# Designing a nanobody against a bacterial HEPN domain-containing protein

The target was a bacterial HEPN domain-containing protein: MSFLTHCERGRSCMSDLDHARQMLAIARRDLKALGGMLDTDIFAYEIFGFHAQQAVEKTLKAWIAALGGSYGFTHDLGLLLDTLKNLGVDCSRFSDLPDLTIFAVHFRYDDAGDDCGFPEREEVLEKVAELVTHIEQILS

The starting nanobody, numbered sequentially rather than by an antibody scheme, was: EVQLVESGGGVVQPGGSLRLSCVASRIGYILKVMAWYRQTPGNQRDWLATISRKGRTTYADSVKGRFTVSRDNAKNTVYLQMNSLRPEDTALYYCRDLIPDYWGQGTLVTVSS

Structure prediction before any mutation:
């Protein structure tokens, strides 16, 4: 059975790694921004959540690219983690992150409310930092 | 601007223990999400362990069960307790604050008989 692998067979070239490193650098900027968005009186949770989702999305795409995989134009973090799992990596330590998808797909400023029903910002920040630095190690 | 400062490195026999410390050079700087790395000559820095501000820890498989990361927020200090040391643990050990991406200069650990 042929799976959807669109990269050249056996190819993991420097242009793919360069793209992955570039995406990771952008994700790190989102991570630093999250560190500045912990003040709940200044930043609505959905703004924090959007940037958290963006950092995770870019990082997972960087990971997929580094493995020679392909990804579509998607904000669905679960789909990206499934793609990584199909590429043979263990993503279980990051299984909570797909909950952030809602901030890129369903923006409803009436429903989000500050911190209501969502994890604490510092907890999210720490999980995003763990993911970014994990991929940083892989790409080093 | 901010320099992290590691200490506690030294020479130890196999099976021995060392405790490393990491502090910030600037008064008032609060350590955030902290990690320990190590590096041998000619190799990339390897991640060892991460500790959150609230004390949640994660470890690389290579050190799990032997190394323990901890923090004392009252002293604004992060520690790496290294037990059952092996010659392959010989390396320069770094602490890093992951959020603003600050690194220390490193402290040398040598494990030799």
């Amino acid at each position: 059975m042929s799976f959807l692998t669109h990269c050249e067979r056996g190819r993991s070239c420097m242009s793919d790694l360069d793209h992955a490193r570039q995406m990771l650098a952008i994700a790190r900027r989102d991570l630093k921004a999250l560190g500045g968005m912990l003040d709940t009186d200044i930043f609505a949770y959905e703004i924090f959540g959007f940037h958290a989702q963006q950092a995770v999305e870019k990082t997972l795409k960087a990971w997929i690219a580094a493995l020679g995989g392909s990804y579509g134009f998607t904000h669905d973090l679960g789909l990206l983690l499934d793609t990584l799992k199909n590429l043979g990596v263990d993503c279980s330590r990051f299984s909570d992150l797909p909950d952030l998808t809602i901030f890129a797909v369903h923006f409803r400023y009436d429903d989000a409310g500050d911190d209501c029903g969502f994890p604490e910002r510092e907890e999210v920040l720490e999980k995003v930092a763990e993911l970014v630095t994990h991929i940083e190690q892989i790409l080093s | 601007e901010v320099q992290l400062v590691e200490s506690g490195g030294g020479v130890v026999q196999p099976g021995g223990s060392l405790r490393l410390s990491c502090v910030a050079s600037r008064i008032g700087y609060i350590l955030k999400v902290m990690a320990w790395y190590r590096q041998t000559p000619g190799n990339q820095r390897d991640w060892l362990a991460t500790i959150s501000r609230k004390g949640r820890t994660t470890y690389a498989d290579s050190v799990k069960g032997r190394f323990t990361v901890s923090r004392d927020n009252a002293k604004n200090t992060v520690y790496l307790q290294m037990n059952s040391l092996r010659p392959e643990d010989t390396a320069l050990y770094y602490c890093r604050d992951l959020i603003p991406d600050y690194w220390g200069q490193g402290t040398l650990v040598t494990v030799s008989s």

Every structure described here, and every gain, loss or lack of change, was computed rather than measured.

1. Val33Ile, in the nanobody's CDR1 loop, was predicted to bind better than the starting design. Valine had only grazed the target's Glu126, whereas isoleucine rested against both Glu126 and its neighbour on the helix, Leu125. The extra carbon probably let the side chain cover nonpolar surface that valine could not quite reach. This mutant became the current lead.

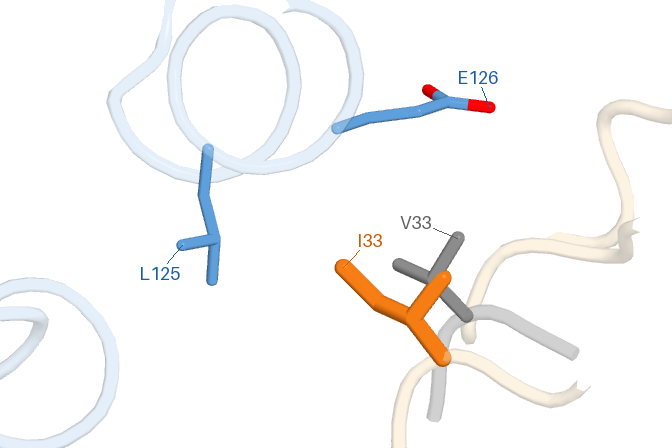
Val33Ile beside target Leu125 and Glu126, with the old side chain in gray, the new one in orange and the target's residues in blue. The close-ups each come from a single predicted structure, whose polar contacts are dashed; the text counts only contacts that most of the models share.

2. Arg96Gly + Pro100Val + Asp101Arg, all in CDR3, was predicted to be damaging. Glycine gave up Arg96's salt bridge to target Glu136. Arg101 took over that partner, but it also put a positive charge beside target Arg28, with which Asp101 had paired. Val100 merely brushed Arg28. The whole nanobody shifted, gaining some framework contacts and losing others, and its Arg56 parted from target Glu130. No single swap could be blamed, and the current lead stayed.

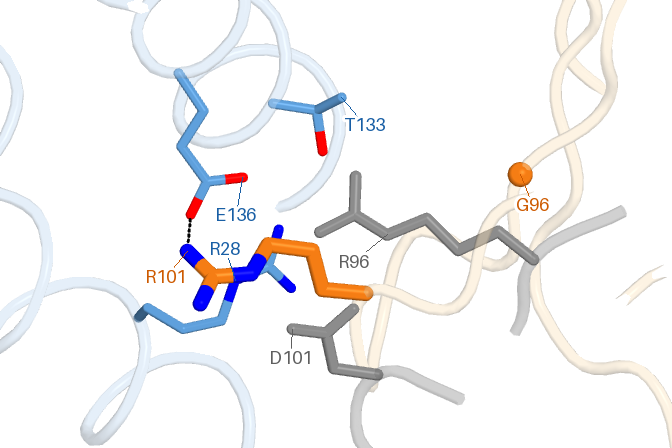
Asp101Arg and Arg96Gly, shown with target Arg28, Thr133 and Glu136.

3. With Ile99Leu in CDR3, the nanobody was predicted to bind worse. Isoleucine had lain against target Leu31 and Leu125, and leucine kept both while also reaching target Lys32. The contacts therefore did not explain the loss, although the different branching may have fitted this hydrophobic patch less well. Ile99 was retained.

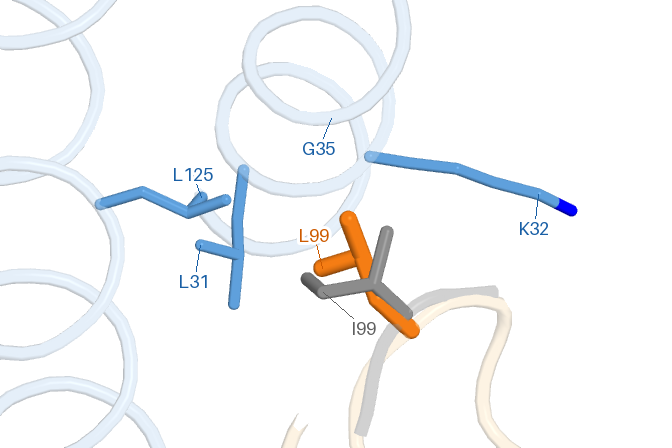
Ile99Leu among target Leu31, Lys32, Gly35 and Leu125.

4. The CDR2 swap Arg53Lys was predicted to be tolerated, with essentially no change. Arginine had leaned on target Glu122 and formed a salt bridge with it, while lysine made only glancing contact with target Glu126. That bridge apparently added little here, as can happen when water competes for charged groups. The swap was not carried forward.

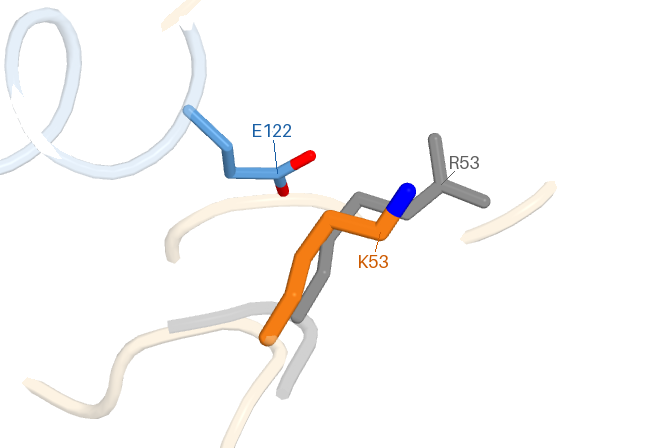
Arg53Lys, shown with target Glu122.

5. Ser52Lys, also in CDR2, was predicted to be severely damaging. The small serine had sat against target Glu126. With lysine, the nanobody could not be placed reliably on the target, so there were no new contacts to interpret. A positive charge might seem suited to this acidic surface, but the long side chain may simply have lacked room. Serine stayed.

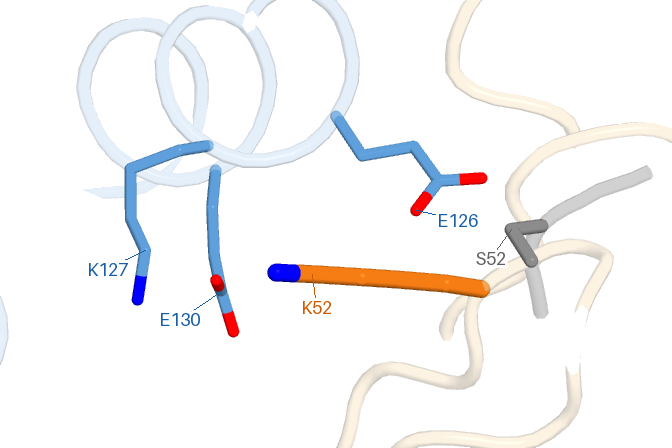
Ser52Lys near target Glu126, Lys127 and Glu130.

6. Pro100Glu, in CDR3, was predicted to be advantageous. Proline had made no lasting contact with the target, and glutamate formed a salt bridge to the target's Lys32. The gain plausibly came from giving an idle position a complementary charge, though removing proline may also have let the loop relax. The current lead now carried Ile33 and Glu100.

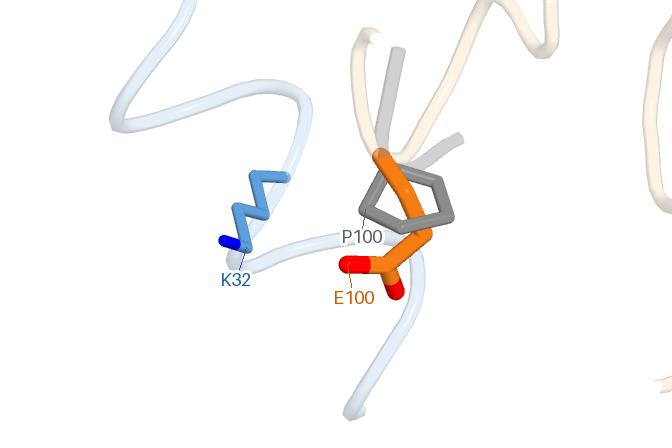
Pro100Glu, shown with target Lys32.

7. Arg53Lys, repeated on this new background, was again predicted to be neutral. This time both arginine and lysine formed a salt bridge with target Glu122, which suggested that either positive side chain could serve. The current lead kept its arginine.

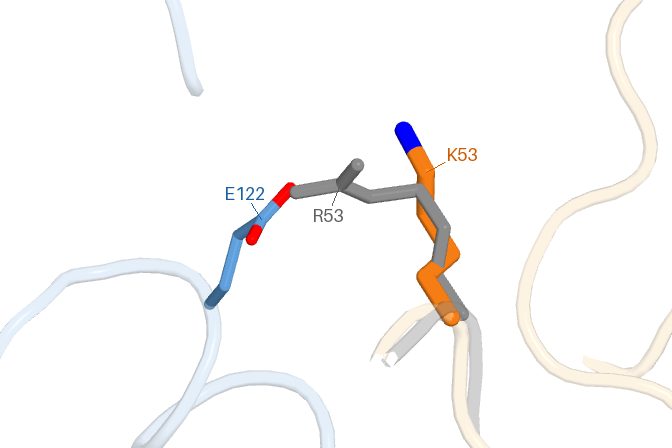
Arg53Lys next to target Glu122.

8. The mutant Lys32Tyr + Ile33Ala + Arg53Lys, spanning CDR1 and CDR2, was predicted to bind better. The nanobody's Lys32 had lacked a consistent partner, but tyrosine settled against target Leu38, Glu122 and Glu126 and hydrogen-bonded to Glu122. Ala33 lost isoleucine's contact with target Leu125, yet stayed against Glu126 and gained a backbone hydrogen bond to it. Lys53 kept the bridge to Glu122 and added its own backbone hydrogen bond to Glu126. Nearby, the nanobody's Lys54 paired with target Glu123, while its Ser52 came away from Glu126. The smaller alanine may have let the loops draw closer, but the three swaps had to share the credit. All were carried into the current lead.

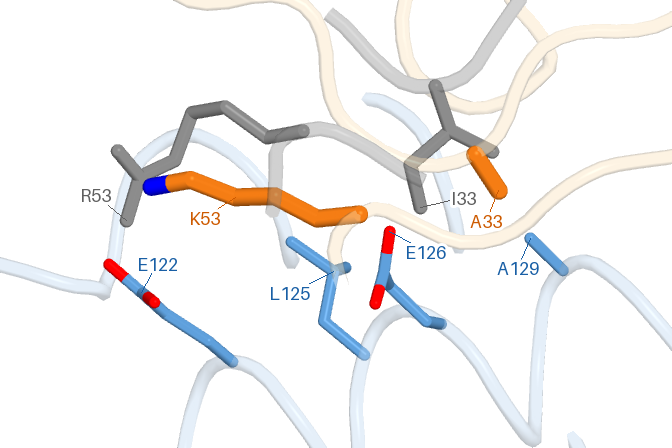
Ile33Ala and Arg53Lys, shown with target Glu122, Leu125, Glu126 and Ala129.

9. Arg96Glu, a charge reversal in CDR3, was predicted to bind far worse. Arginine had formed a salt bridge with target Glu136 despite lying near the positive target Arg28. Glutamate paired with neither and only skimmed target Thr133, and the nanobody's Asp101 now sat close to the similarly charged Glu136. The attraction to Glu136 seemed to matter more than any repulsion from Arg28. Arg96 was kept.

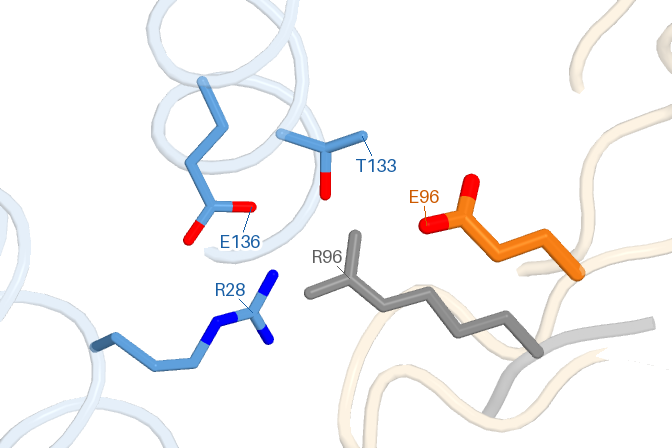
Arg96Glu among target Arg28, Thr133 and Glu136.

10. Ala33Tyr + Arg96Tyr + Leu98Phe put aromatic rings into CDR1 and CDR3 and was predicted to be highly damaging. Tyr33 lay against target Ala129 and Thr133, abandoning alanine's contact and backbone hydrogen bond with Glu126. Tyr96 hydrogen-bonded to target Arg28 but lost the Glu136 salt bridge. Phe98 kept leucine's backbone hydrogen bond to Arg28 and its contact with Thr133, and also pressed against Arg28 and Glu136. The added surface apparently could not make up for the lost polar interactions, though the swaps were not tested separately. None was adopted.

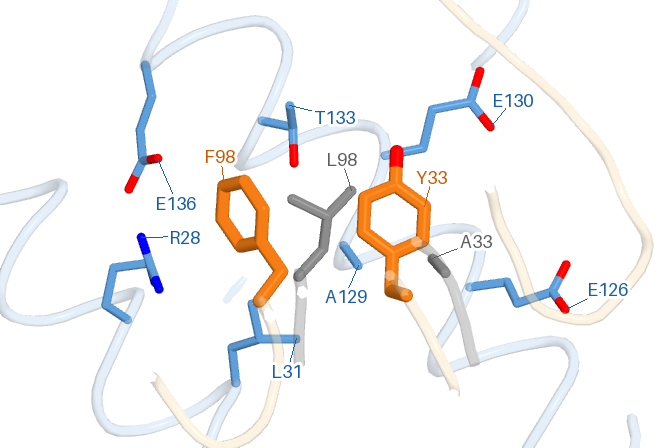
Leu98Phe and Ala33Tyr, shown with target Arg28, Leu31, Glu126, Ala129, Glu130, Thr133 and Glu136.

11. After Tyr32His in CDR1, the nanobody was predicted to bind much worse. Histidine held none of tyrosine's contacts with target Leu38, Glu122 and Glu126. The backbone hydrogen bond between Ala33 and target Glu126 disappeared too, as did the bridge from Lys54 to target Glu123. The smaller, more polar ring seemed unable to span this site or steady its neighbours. The current lead was unchanged.

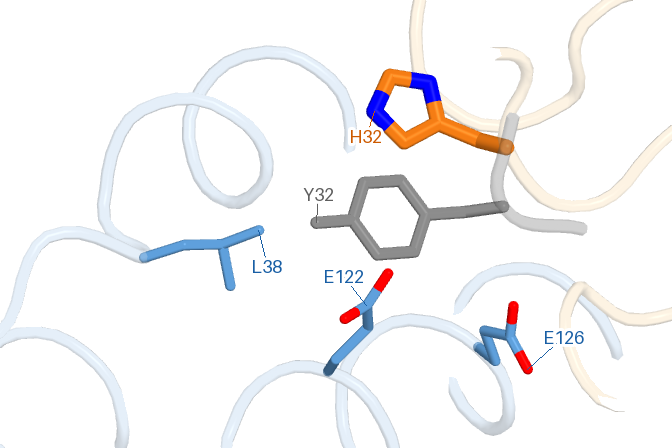
Tyr32His beside target Leu38, Glu122 and Glu126.

12. Tyr32Ser was predicted to be strongly damaging as well. Serine offered a hydroxyl group but found no stable partner on the target. Ala33 again lost its backbone hydrogen bond to target Glu126, and Leu98 slipped off target Thr133. Together with the histidine result, this suggested that the site rewarded a large ring with a hydroxyl at its far end. Tyr32 stayed.

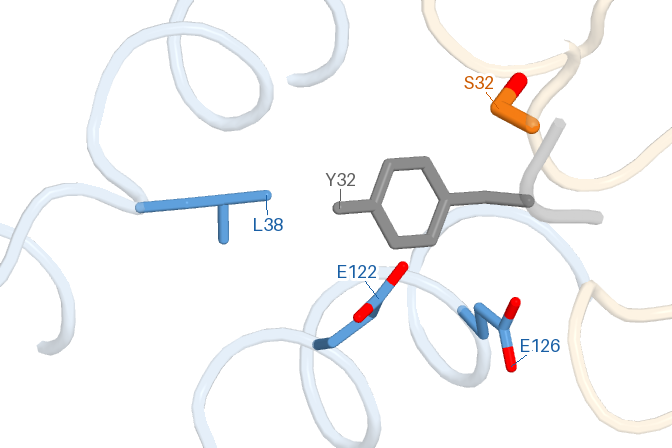
Tyr32Ser beside target Leu38, Glu122 and Glu126.

13. The CDR3 mutant Asp101Gln was predicted to bind far worse. Both side chains rested against target Arg28, so the contacts alone did not account for the drop. Aspartate had formed a salt bridge with Arg28 in earlier designs, and its negative charge may still have helped without that close pairing. Neutral glutamine could not supply this attraction, and the swap was dropped.

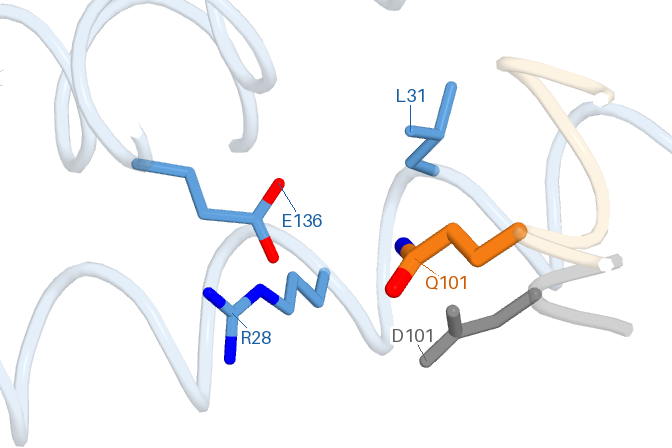
Asp101Gln, shown with target Arg28, Leu31 and Glu136.

14. Thr58Arg, in CDR2, was predicted to be damaging. Threonine had only just reached Arg93 in a loop of the target. The new arginine made fuller contact, but brought its positive charge close to that of Arg93, and the repulsion probably outweighed the extra packing. The current lead kept Thr58.

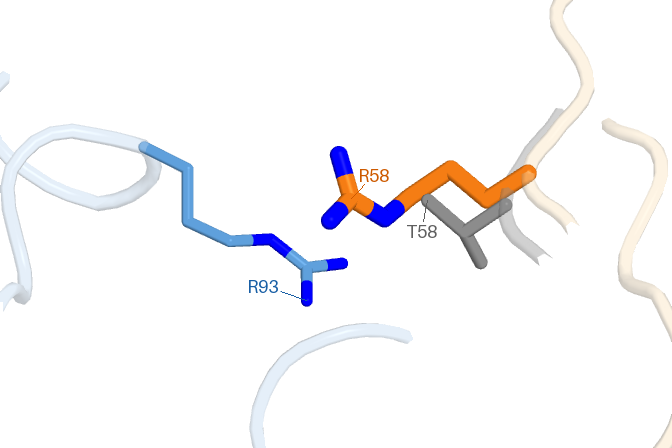
Thr58Arg next to target Arg93.

15. With Arg56Val in CDR2, binding was predicted to be worse. Arginine had formed salt bridges to target Glu123 and Glu130, whereas the short, uncharged valine did not engage the target in any lasting way. Losing those charge pairs along the acidic helix was the likely cause, and Arg56 was retained.

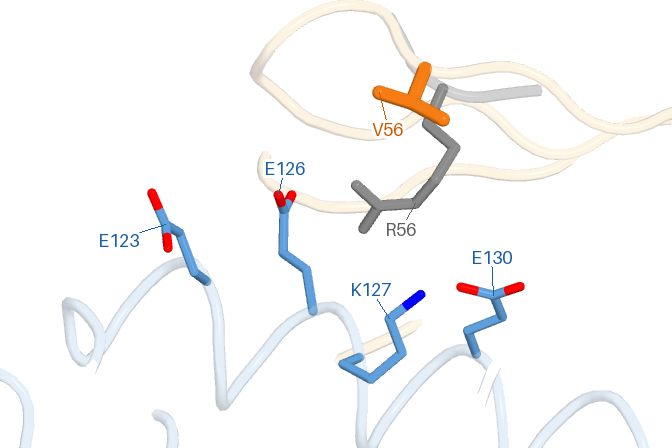
Arg56Val among target Glu123, Glu126, Lys127 and Glu130.

The best design overall was mutant 8, which differed from the start by Lys32Tyr + Val33Ala + Arg53Lys + Pro100Glu. It was predicted to bind far better than the starting nanobody, and its interface was modelled with confidence.

Its sequence was: EVQLVESGGGVVQPGGSLRLSCVASRIGYILYAMAWYRQTPGNQRDWLATISKKGRTTYADSVKGRFTVSRDNAKNTVYLQMNSLRPEDTALYYCRDLIEDYWGQGTLVTVSS

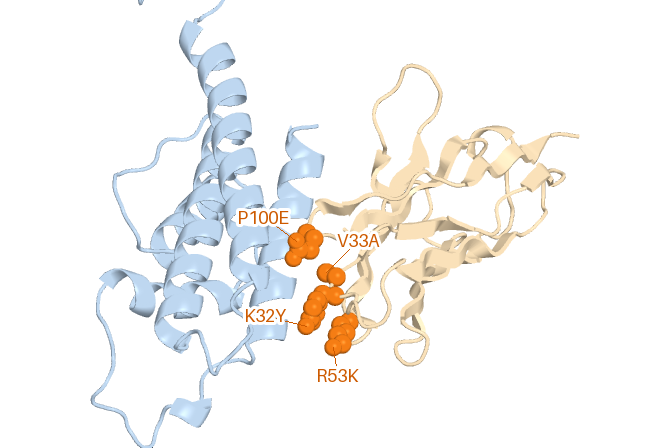
The final complex, with the target in pale blue, the nanobody in pale orange and the side chains that differ from the start as orange spheres.

The predictions favored a binder that met the target's acidic helix, from Glu122 to Glu130, with both shape and charge. In CDR1, that meant tyrosine at position 32, lying across target Leu38, Glu122 and Glu126, with a compact nonpolar residue beside it. Isoleucine improved on valine at position 33, and alanine served in the combination that brought in the tyrosine. In CDR2, positive side chains at 53, 54 and 56 paired with the target's glutamates, and lysine and arginine performed alike at 53.

In CDR3, the predictions favored arginine at 96 for target Glu136, isoleucine at 99 against target Leu125, and aspartate at 101 beside target Arg28. Glutamate was preferred to proline at 100, although its bridge to target Lys32 was not among the final design's steady contacts. The nanobody's Leu98 and framework Trp47 completed the interface, against target Thr133 and Gln137 respectively.

The changes to avoid, by these predictions, were shrinking Tyr32, putting a long lysine at 52, exchanging Ile99 for leucine, removing the charges at 56, 96 or 101, and facing target Arg93 with another arginine. Adding aromatic bulk at 33, 96 and 98 together also fared poorly. More contact alone was not enough to improve predicted binding, which seemed to depend on each side chain having the size and charge to suit its patch of the target.